Scientist: The target is a nucleic acid-binding protein from Planctomycetota.

Target sequence: MIFVDTWAWIGMADDTDQYHAAVIKQHRKLLKKNRRYVTTDAVLGELIDYLYDATAEPQARAFIRGLLGKANAGTLQLVHISPEYFQRAWQMRQKYHDKPDISFVDFTSMVVMQDLGIVDVFTGDAHFKKVNLGFRLFP

Starting minibinder: DPYLNLSDEQYDELIAELKEVLKKAGYRKREELKWLIWRLSQAWADDDDEEFAAVARKARALAEEIEQ

Here is the predicted structure of the unmutated complex.
């Protein structure tokens, strides 16, 4: 399994994003290797906000509906941030108080990754390296 | 079918050609072509060959209208 961060979803969804071509190439490689995608409702919340601000509404709507359809079909694992996940992310926020650039959503992602035993993350964001928890970034 | 089993290079060339045509389009045709280009990128991303070929034919036909 590989966790998919907001950075990667944006690169797939927004064909004006500077990383679009590179993200699509990486996505196709992961599909060919049968890598299963995991993400969270918190990540989707960030993505929805970005797409409705930065892209045409029909495009944003089509992409989000596509992701929710994949989650319903079981080809994307969509994890909901439970109260327990929230509390563990809050503890991480306090532990890494010296790293203000890491968002709370990133901490919820890291908690989910640890709970599911996932070390691979699809992102170009260095935040996952800054915590030294053995996460491996793709690309 | 000319739109099946494209290489990465053939895909990139198709997208670049369609984006050049966008620059020539009037408002209504420009928005339609933008939508088709986006649909191409999504079908390409998911390796959906049938959707890709169908959208590519529509995009090429619209591009030819714009350039006439």
């Amino acid at each position: 399994m590989i966790f998919v961060d907001t950075w990667a979803w944006i690169g797939m969804a927004d064909d004006t994003d500077q990383y679009h071509a590179a993200v699509i190439k990486q996505h196709r490689k992961l599909l060919k290797k049968n890598r299963r995608y995991v993400t969270t409702d918190a990540v989707l919340g960030e993505l929805i906000d970005y797409l409705y601000d930065a892209t045409a509404e029909p495009q944003a709507r089509a992409f989000i509906r596509g992701l929710l359809g994949k989650a319903n079909a079981g080809t994307l694992q969509l994890v909901h941030i439970s109260p327990e996940y929230f509390q563990r992310a809050w503890q991480m926020r306090q532990k890494y108080h010296d790293k203000p650039d890491i968002s709370f959503v990133d901490f919820t992602s890291m908690v989910v990754m640890q709970d599911l035993g996932i070390v691979d993350v699809f992102t170009g964001d260095a935040h996952f390296k800054k915590v030294n928890l053995g996460f491996r970034l793709f690309p | 079918d000319p739109y099946l089993n494209l290489s990465d290079e053939q895909y990139d060339e198709l997208i670049a050609e369609l984006k050049e045509v966008l620059k020539k389009a009037g408002y209504r045709k420009r928005e339609e072509l933008k939508w088709l280009i986006w649909r191409l990128s999504q079908a390409w991303a998911d390796d959906d060959d049938e959707e890709f070929a169908a959208v590519a034919r529509k995009a090429r036909a619209l591009a030819e209208e714009i350039e006439q």

All structures and binding outcomes here are computed predictions, not measurements.

The first trial edits the binder with Trp35Glu, Ala45Glu and Asp47Glu. What happens?

Colleague: Binding is predicted to weaken greatly. Originally, Trp35 rests against the target's Pro58 and Gln59, Ala45 against its Ile24, and Asp47 pairs with its Arg28. The variant has no reliable pose, perhaps because charges replace two nonpolar contacts. The starting design remains the incumbent, the best so far.

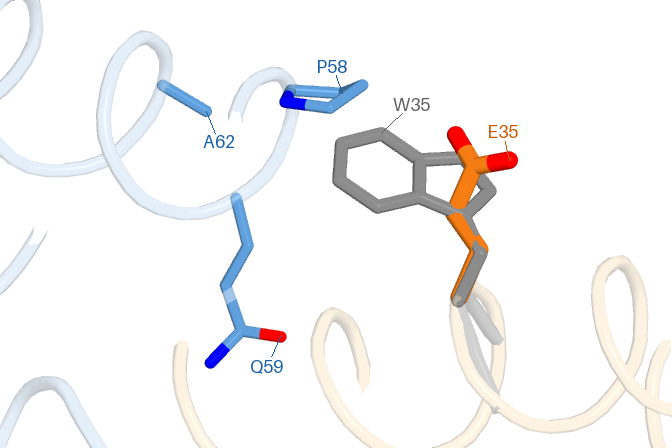
Trp35Glu overlaid on the incumbent's pose near target Pro58 and Gln59, with the old side chain gray, the new orange and target residues blue. Throughout, dashed lines are the polar contacts of just the one model drawn; the text follows the consensus of the predictions, so the two can differ.

Scientist: What about Ile37Val and Trp38Arg, in helix 2?

Colleague: The pair underperforms badly in silico. Ile37 only grazes target Asp15, but Trp38 hydrogen-bonds to the target's Ala13 backbone and nestles among its Asp15, Gln59, Ala62 and Phe63. The new placement is uncertain; arginine probably substitutes poorly for that broad aromatic ring.

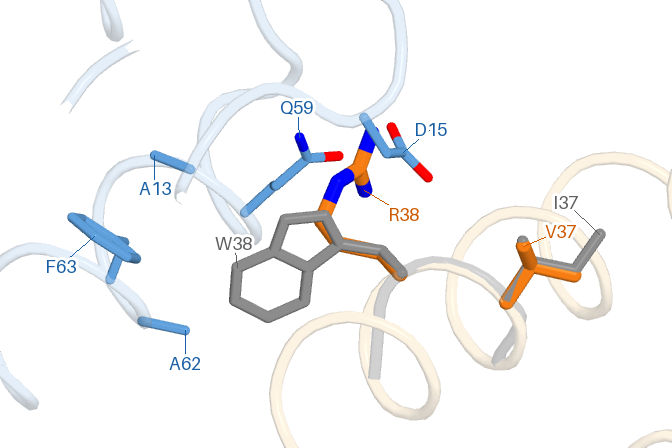
Trp38Arg and Ile37Val overlaid on the incumbent's pose near target Asp15 and Phe63.

Scientist: And Trp35Leu, Ile37Asn and Asp47Tyr?

Colleague: This variant is less likely to bind, by the model. It gives up the ring against target Pro58 and the charge facing target Arg28. Without a dependable pose, I cannot apportion the loss.

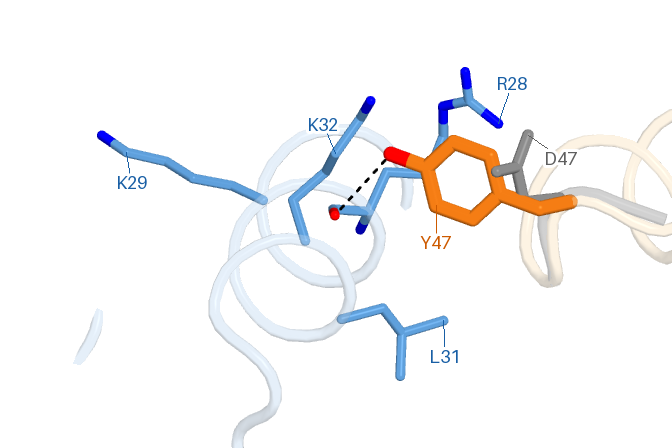
Asp47Tyr near target Arg28, Leu31 and Lys32.

Scientist: How do Gln42Glu and Ala45Ile fare?

Colleague: They are predicted to be strongly deleterious. Gln42 touches target Phe63 and hydrogen-bonds to the target's Met12 backbone. Glutamate lacks the amide's donor hydrogens, and isoleucine may crowd target Ile24, though no trustworthy pose confirms either explanation.

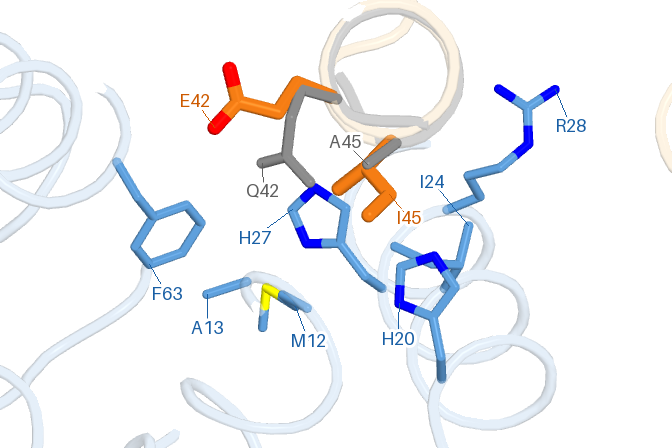
Ala45Ile and Gln42Glu overlaid on the incumbent's pose near target Met12 and Ile24.

Scientist: What do Lys19Ala and Asp47Glu do?

Colleague: They sharply weaken predicted binding. Lys19, in helix 1, merely brushes target Asp15, while Asp47, in a loop, forms the salt bridge to target Arg28. Glutamate keeps that charge, so the contacts don't readily explain why this variant finds no clear placement.

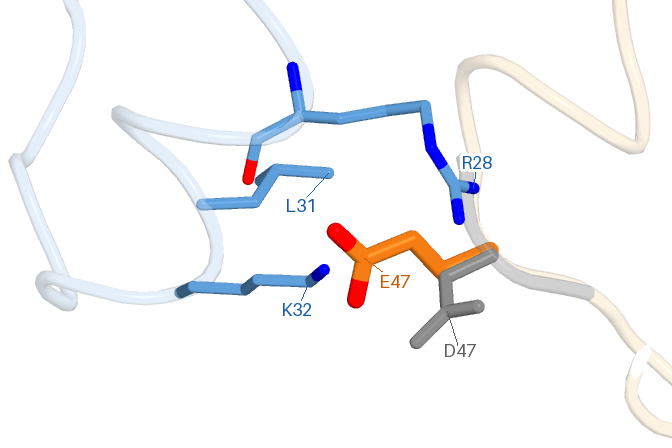
Asp47Glu overlaid on the incumbent's pose near target Arg28.

Scientist: And Trp38Thr, Ala45Leu and Asp46Thr together?

Colleague: By the model, binding becomes far less likely. Asp46 hydrogen-bonds to target His27 and forms a salt bridge with target Lys70. Its charge goes, along with Trp38's ring, while position 45 grows. Any of these could account for the uncertain pose.

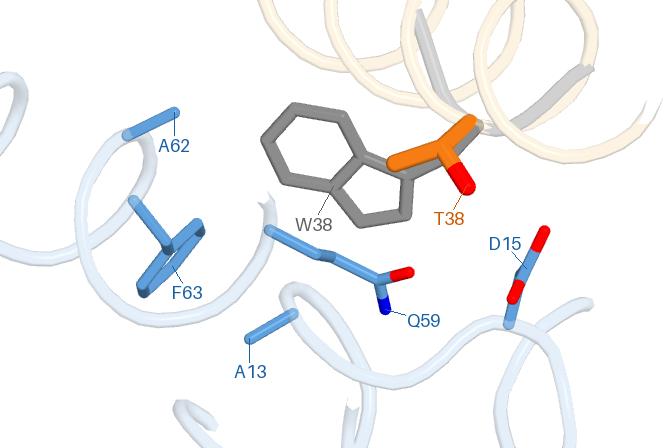
Trp38Thr overlaid on the incumbent's pose near target Ala13 and Phe63.

Scientist: What comes of Val21Thr, Asp46Glu and Asp47Tyr?

Colleague: They are predicted to strengthen binding greatly. Glu46 retains the links to target His27 and Lys70. Tyr47 trades a salt bridge for a hydrogen bond to the target's Arg28 backbone and packing against its Arg28, Leu31 and Lys32. Arginine and lysine have long hydrocarbon stems, which plausibly suit a ring. Position 21 makes no lasting target contact either way.

Asp47Tyr also appears in an earlier losing trial, so I cannot credit it alone. All three edits enter the new incumbent.

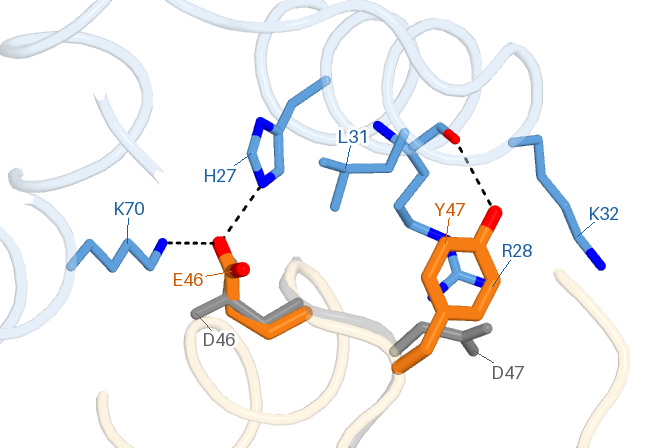
Asp46Glu and Asp47Tyr with target His27, Arg28, Leu31, Lys32 and Lys70.

Scientist: From there, what about Trp35Arg and Ala45Gly?

Colleague: The variant heavily underperforms in silico. Arg35 loses the packing against target Pro58 and Gln59. Gly45 keeps a backbone hydrogen bond to target His27 but has no methyl to meet target Ile24. Binder Ser41 gains a hydrogen bond to target His20, while binder Tyr47 leaves target Lys32. Lost packing seems to outweigh the new bond.

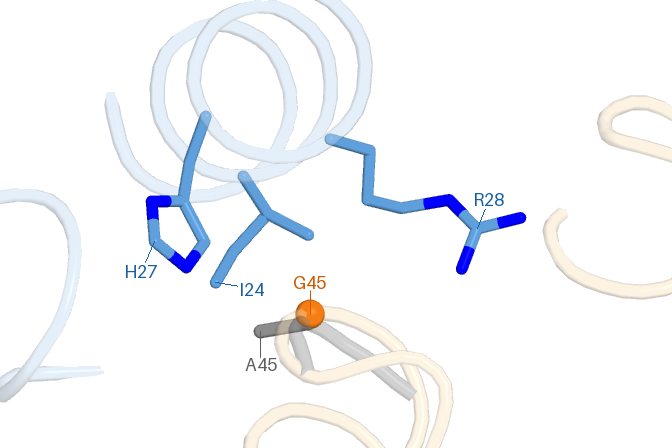
Ala45Gly beside target Ile24, His27 and Arg28.

Scientist: And Gln42Asn with Tyr47Ala?

Colleague: Predicted binding weakens steeply, leaving no dependable pose. The shorter amide may not reach the target's Met12 backbone, and alanine probably cannot span its Arg28, Leu31 and Lys32.

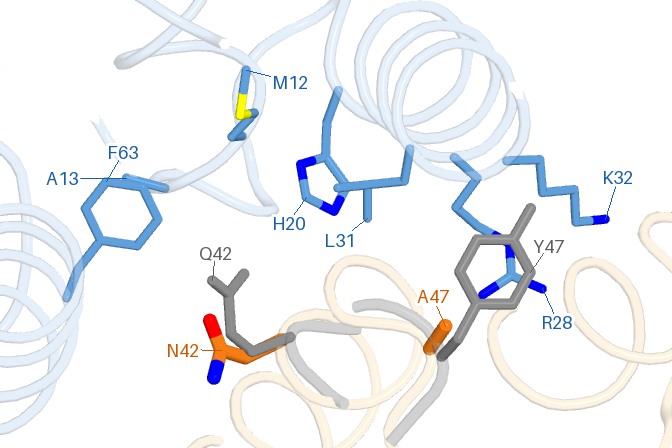
Tyr47Ala and Gln42Asn with target Met12, Arg28 and Leu31.

Scientist: How about Trp35Tyr, Trp44Asp and Glu46Val?

Colleague: That combination is predicted to be highly deleterious. Trp44 lies against target Arg28 and hydrogen-bonds to it through the binder's backbone. Aspartate removes that ring, and valine cannot form the salt bridge to target Lys70. With placement uncertain, the smaller ring at 35 could also contribute.

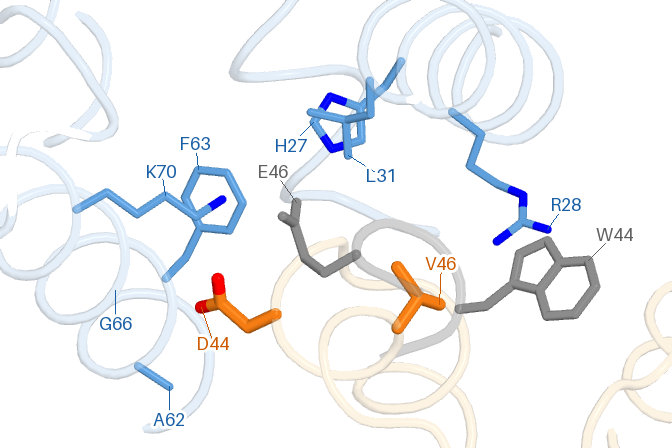
Trp44Asp and Glu46Val overlaid on the incumbent's pose near target His27, Arg28 and Lys70.

Scientist: What happens with Trp44Phe and Glu65Arg?

Colleague: They are predicted to be roughly neutral. Phe44 preserves both interactions with target Arg28 and also touches target Ile24, suggesting that a smaller ring suffices. Position 65, in helix 3, has no persistent target contact before or after. The incumbent stays.

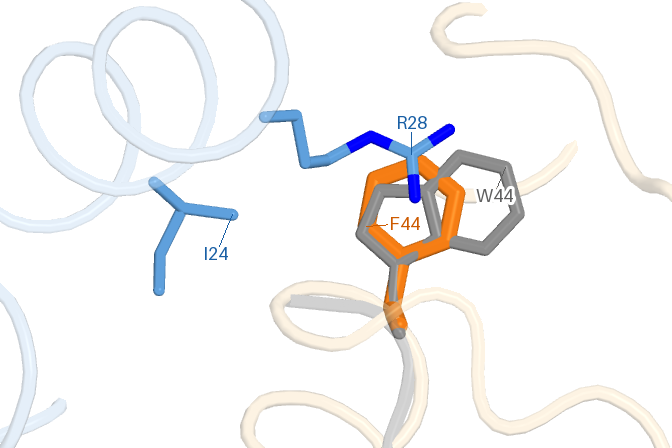
Trp44Phe beside target Ile24 and Arg28.

Scientist: And Ile37Val, Trp44Tyr and Tyr47His?

Colleague: The model makes this design much less likely to bind. Val37 still grazes target Asp15, Tyr44 makes the same contacts as phenylalanine, and His47 keeps tyrosine's partners while adding a hydrogen bond to target Arg28. These contacts leave the loss unexplained.

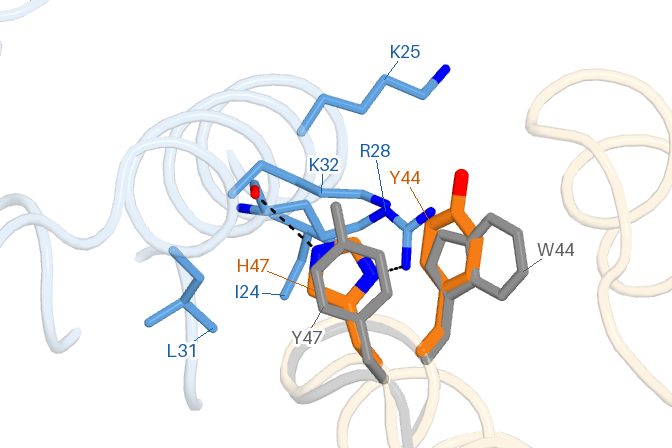
Tyr47His and Trp44Tyr with target Ile24, Arg28 and Leu31.

Scientist: What about Gln42Arg, Ala45His and Tyr47Gln?

Colleague: They underperform by a wide margin in silico. No convincing pose emerges. Larger side chains may crowd the target's Met12 and Ile24, while glutamine lacks the ring that lies against its Leu31.

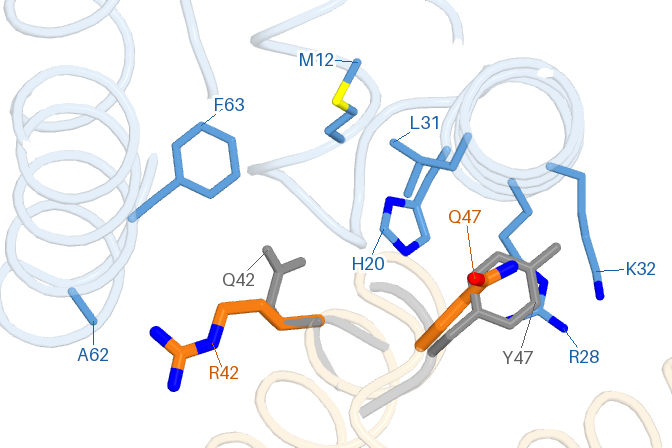
Tyr47Gln and Gln42Arg overlaid on the incumbent's pose near target Met12, Arg28 and Leu31.

Scientist: How do Trp38Thr and Gln42Tyr compare?

Colleague: They are expected to weaken binding severely. Thr38 touches target Ala13 and hydrogen-bonds to target Asp15, but abandons the target's Gln59, Ala62 and Phe63. Tyr42 loses the backbone bond, instead lying against the target's Met12, His27 and Phe63 and hydrogen-bonding to its Lys70. Binder Ser41 and Trp44 gain contacts, while binder Tyr47 leaves target Leu31. Apparently the additions cannot replace what is lost.

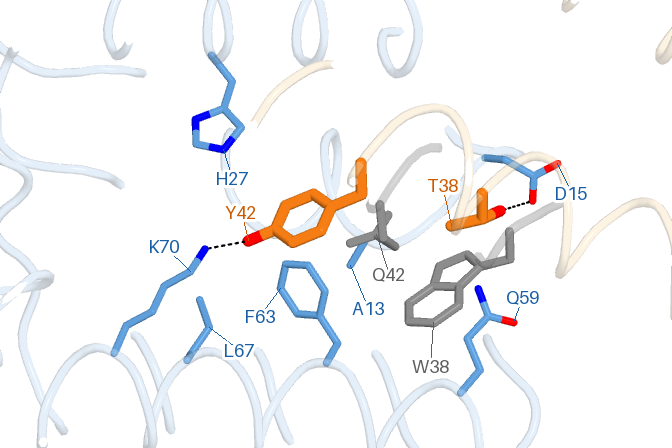
Trp38Thr and Gln42Tyr with target Asp15, Phe63 and Lys70.

Scientist: And Glu20Ala with Leu22Ala, in helix 1?

Colleague: These are predicted to be beneficial. Neither position holds a target contact before or after, so the interface offers no explanation. Alanine favors helices, and an effect on the binder's own fold is possible. Both edits join the incumbent.

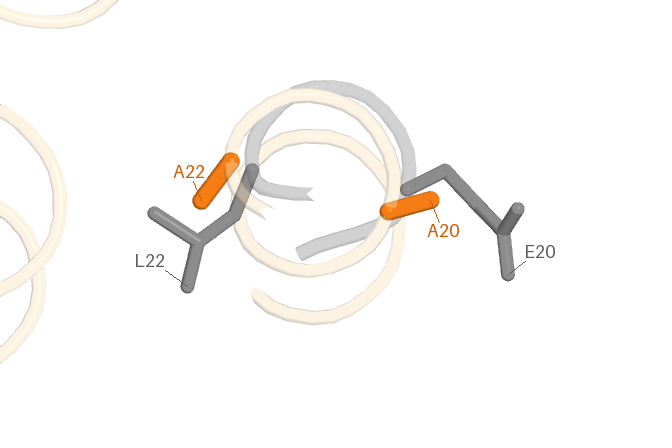
Glu20Ala and Leu22Ala, with no target residue near enough to draw.

Scientist: What do Asp12Ser and Ile37Gln do?

Colleague: They underperform the incumbent in silico. Asp12, in helix 1, forms a salt bridge with target Lys25 that serine loses, whereas Gln37 skims target Asp15 as isoleucine does. The lost charge pair is the likelier cause, though it isn't isolated.

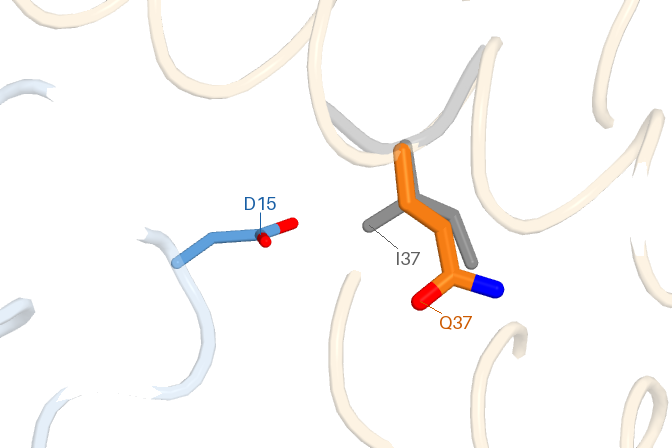
Ile37Gln beside target Asp15.

Scientist: What about Trp38Asn and Trp44Glu?

Colleague: Binding is far less likely, by the model. Smaller polar groups replace the rings against target Phe63 and Arg28, and the pose becomes unreliable. An opposite charge near that arginine seems insufficient compensation.

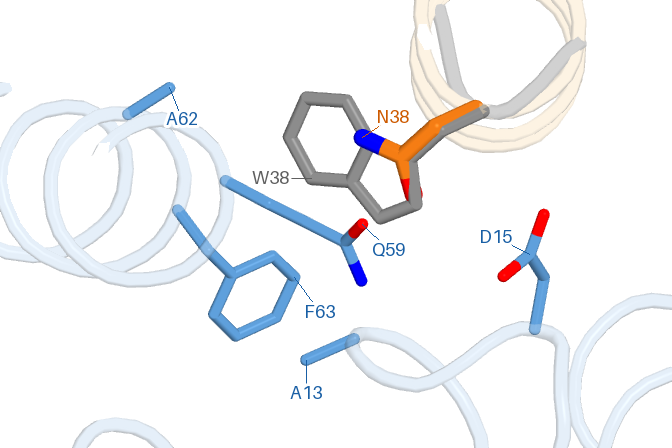
Trp38Asn overlaid on the incumbent's pose near target Ala13 and Phe63.

Scientist: And Gln42Pro with Tyr47Phe?

Colleague: The prediction is strongly deleterious, with no settled placement. Proline removes the amide that bonds to target Met12 and may distort helix 2. Phenylalanine keeps a ring for target Leu31 but lacks tyrosine's hydroxyl. Their effects cannot be separated.

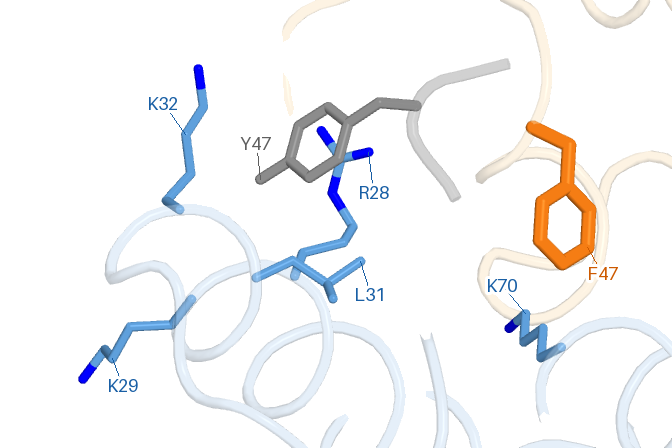
Tyr47Phe overlaid on the incumbent's pose near target Arg28, Leu31 and Lys32.

Scientist: Which design is best overall?

Colleague: The one carrying Glu20Ala, Val21Thr, Leu22Ala, Asp46Glu and Asp47Tyr. It far outperforms the start in silico, with a confidently predicted interface.

Final sequence: DPYLNLSDEQYDELIAELKATAKKAGYRKREELKWLIWRLSQAWAEYDDEEFAAVARKARALAEEIEQ

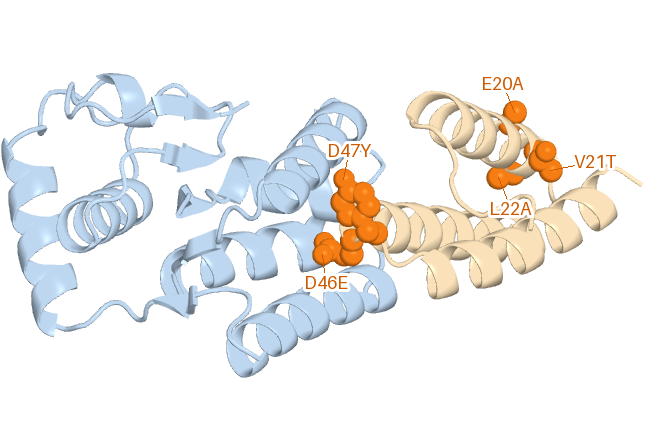
The final complex, with the target pale blue, the binder pale orange and side chains differing from the start as orange spheres.

Scientist: So what does this target want from a binder?

Colleague: The predictions favor an interface carried by helix 2 and the following loop. It uses large aromatics: Trp35 against target Pro58 and Gln59, Trp38 between target Ala13 and Phe63, and tryptophan or phenylalanine at 44 against target Arg28. Gln42 offers an amide to the target's Met12 backbone, and Ala45 a methyl to its Ile24. Glu46, reaching target His27 and Lys70, is favored together with Tyr47 along target Arg28, Leu31 and Lys32. An acid at binder position 12 may help by pairing with target Lys25.

The predictions disfavor replacing those rings with small or charged groups, enlarging or removing the side chain at 45, and losing the acid at 46. Even close substitutes at 42 and 47 appear in losing designs. Since every trial combines edits, each of these preferences remains an inference.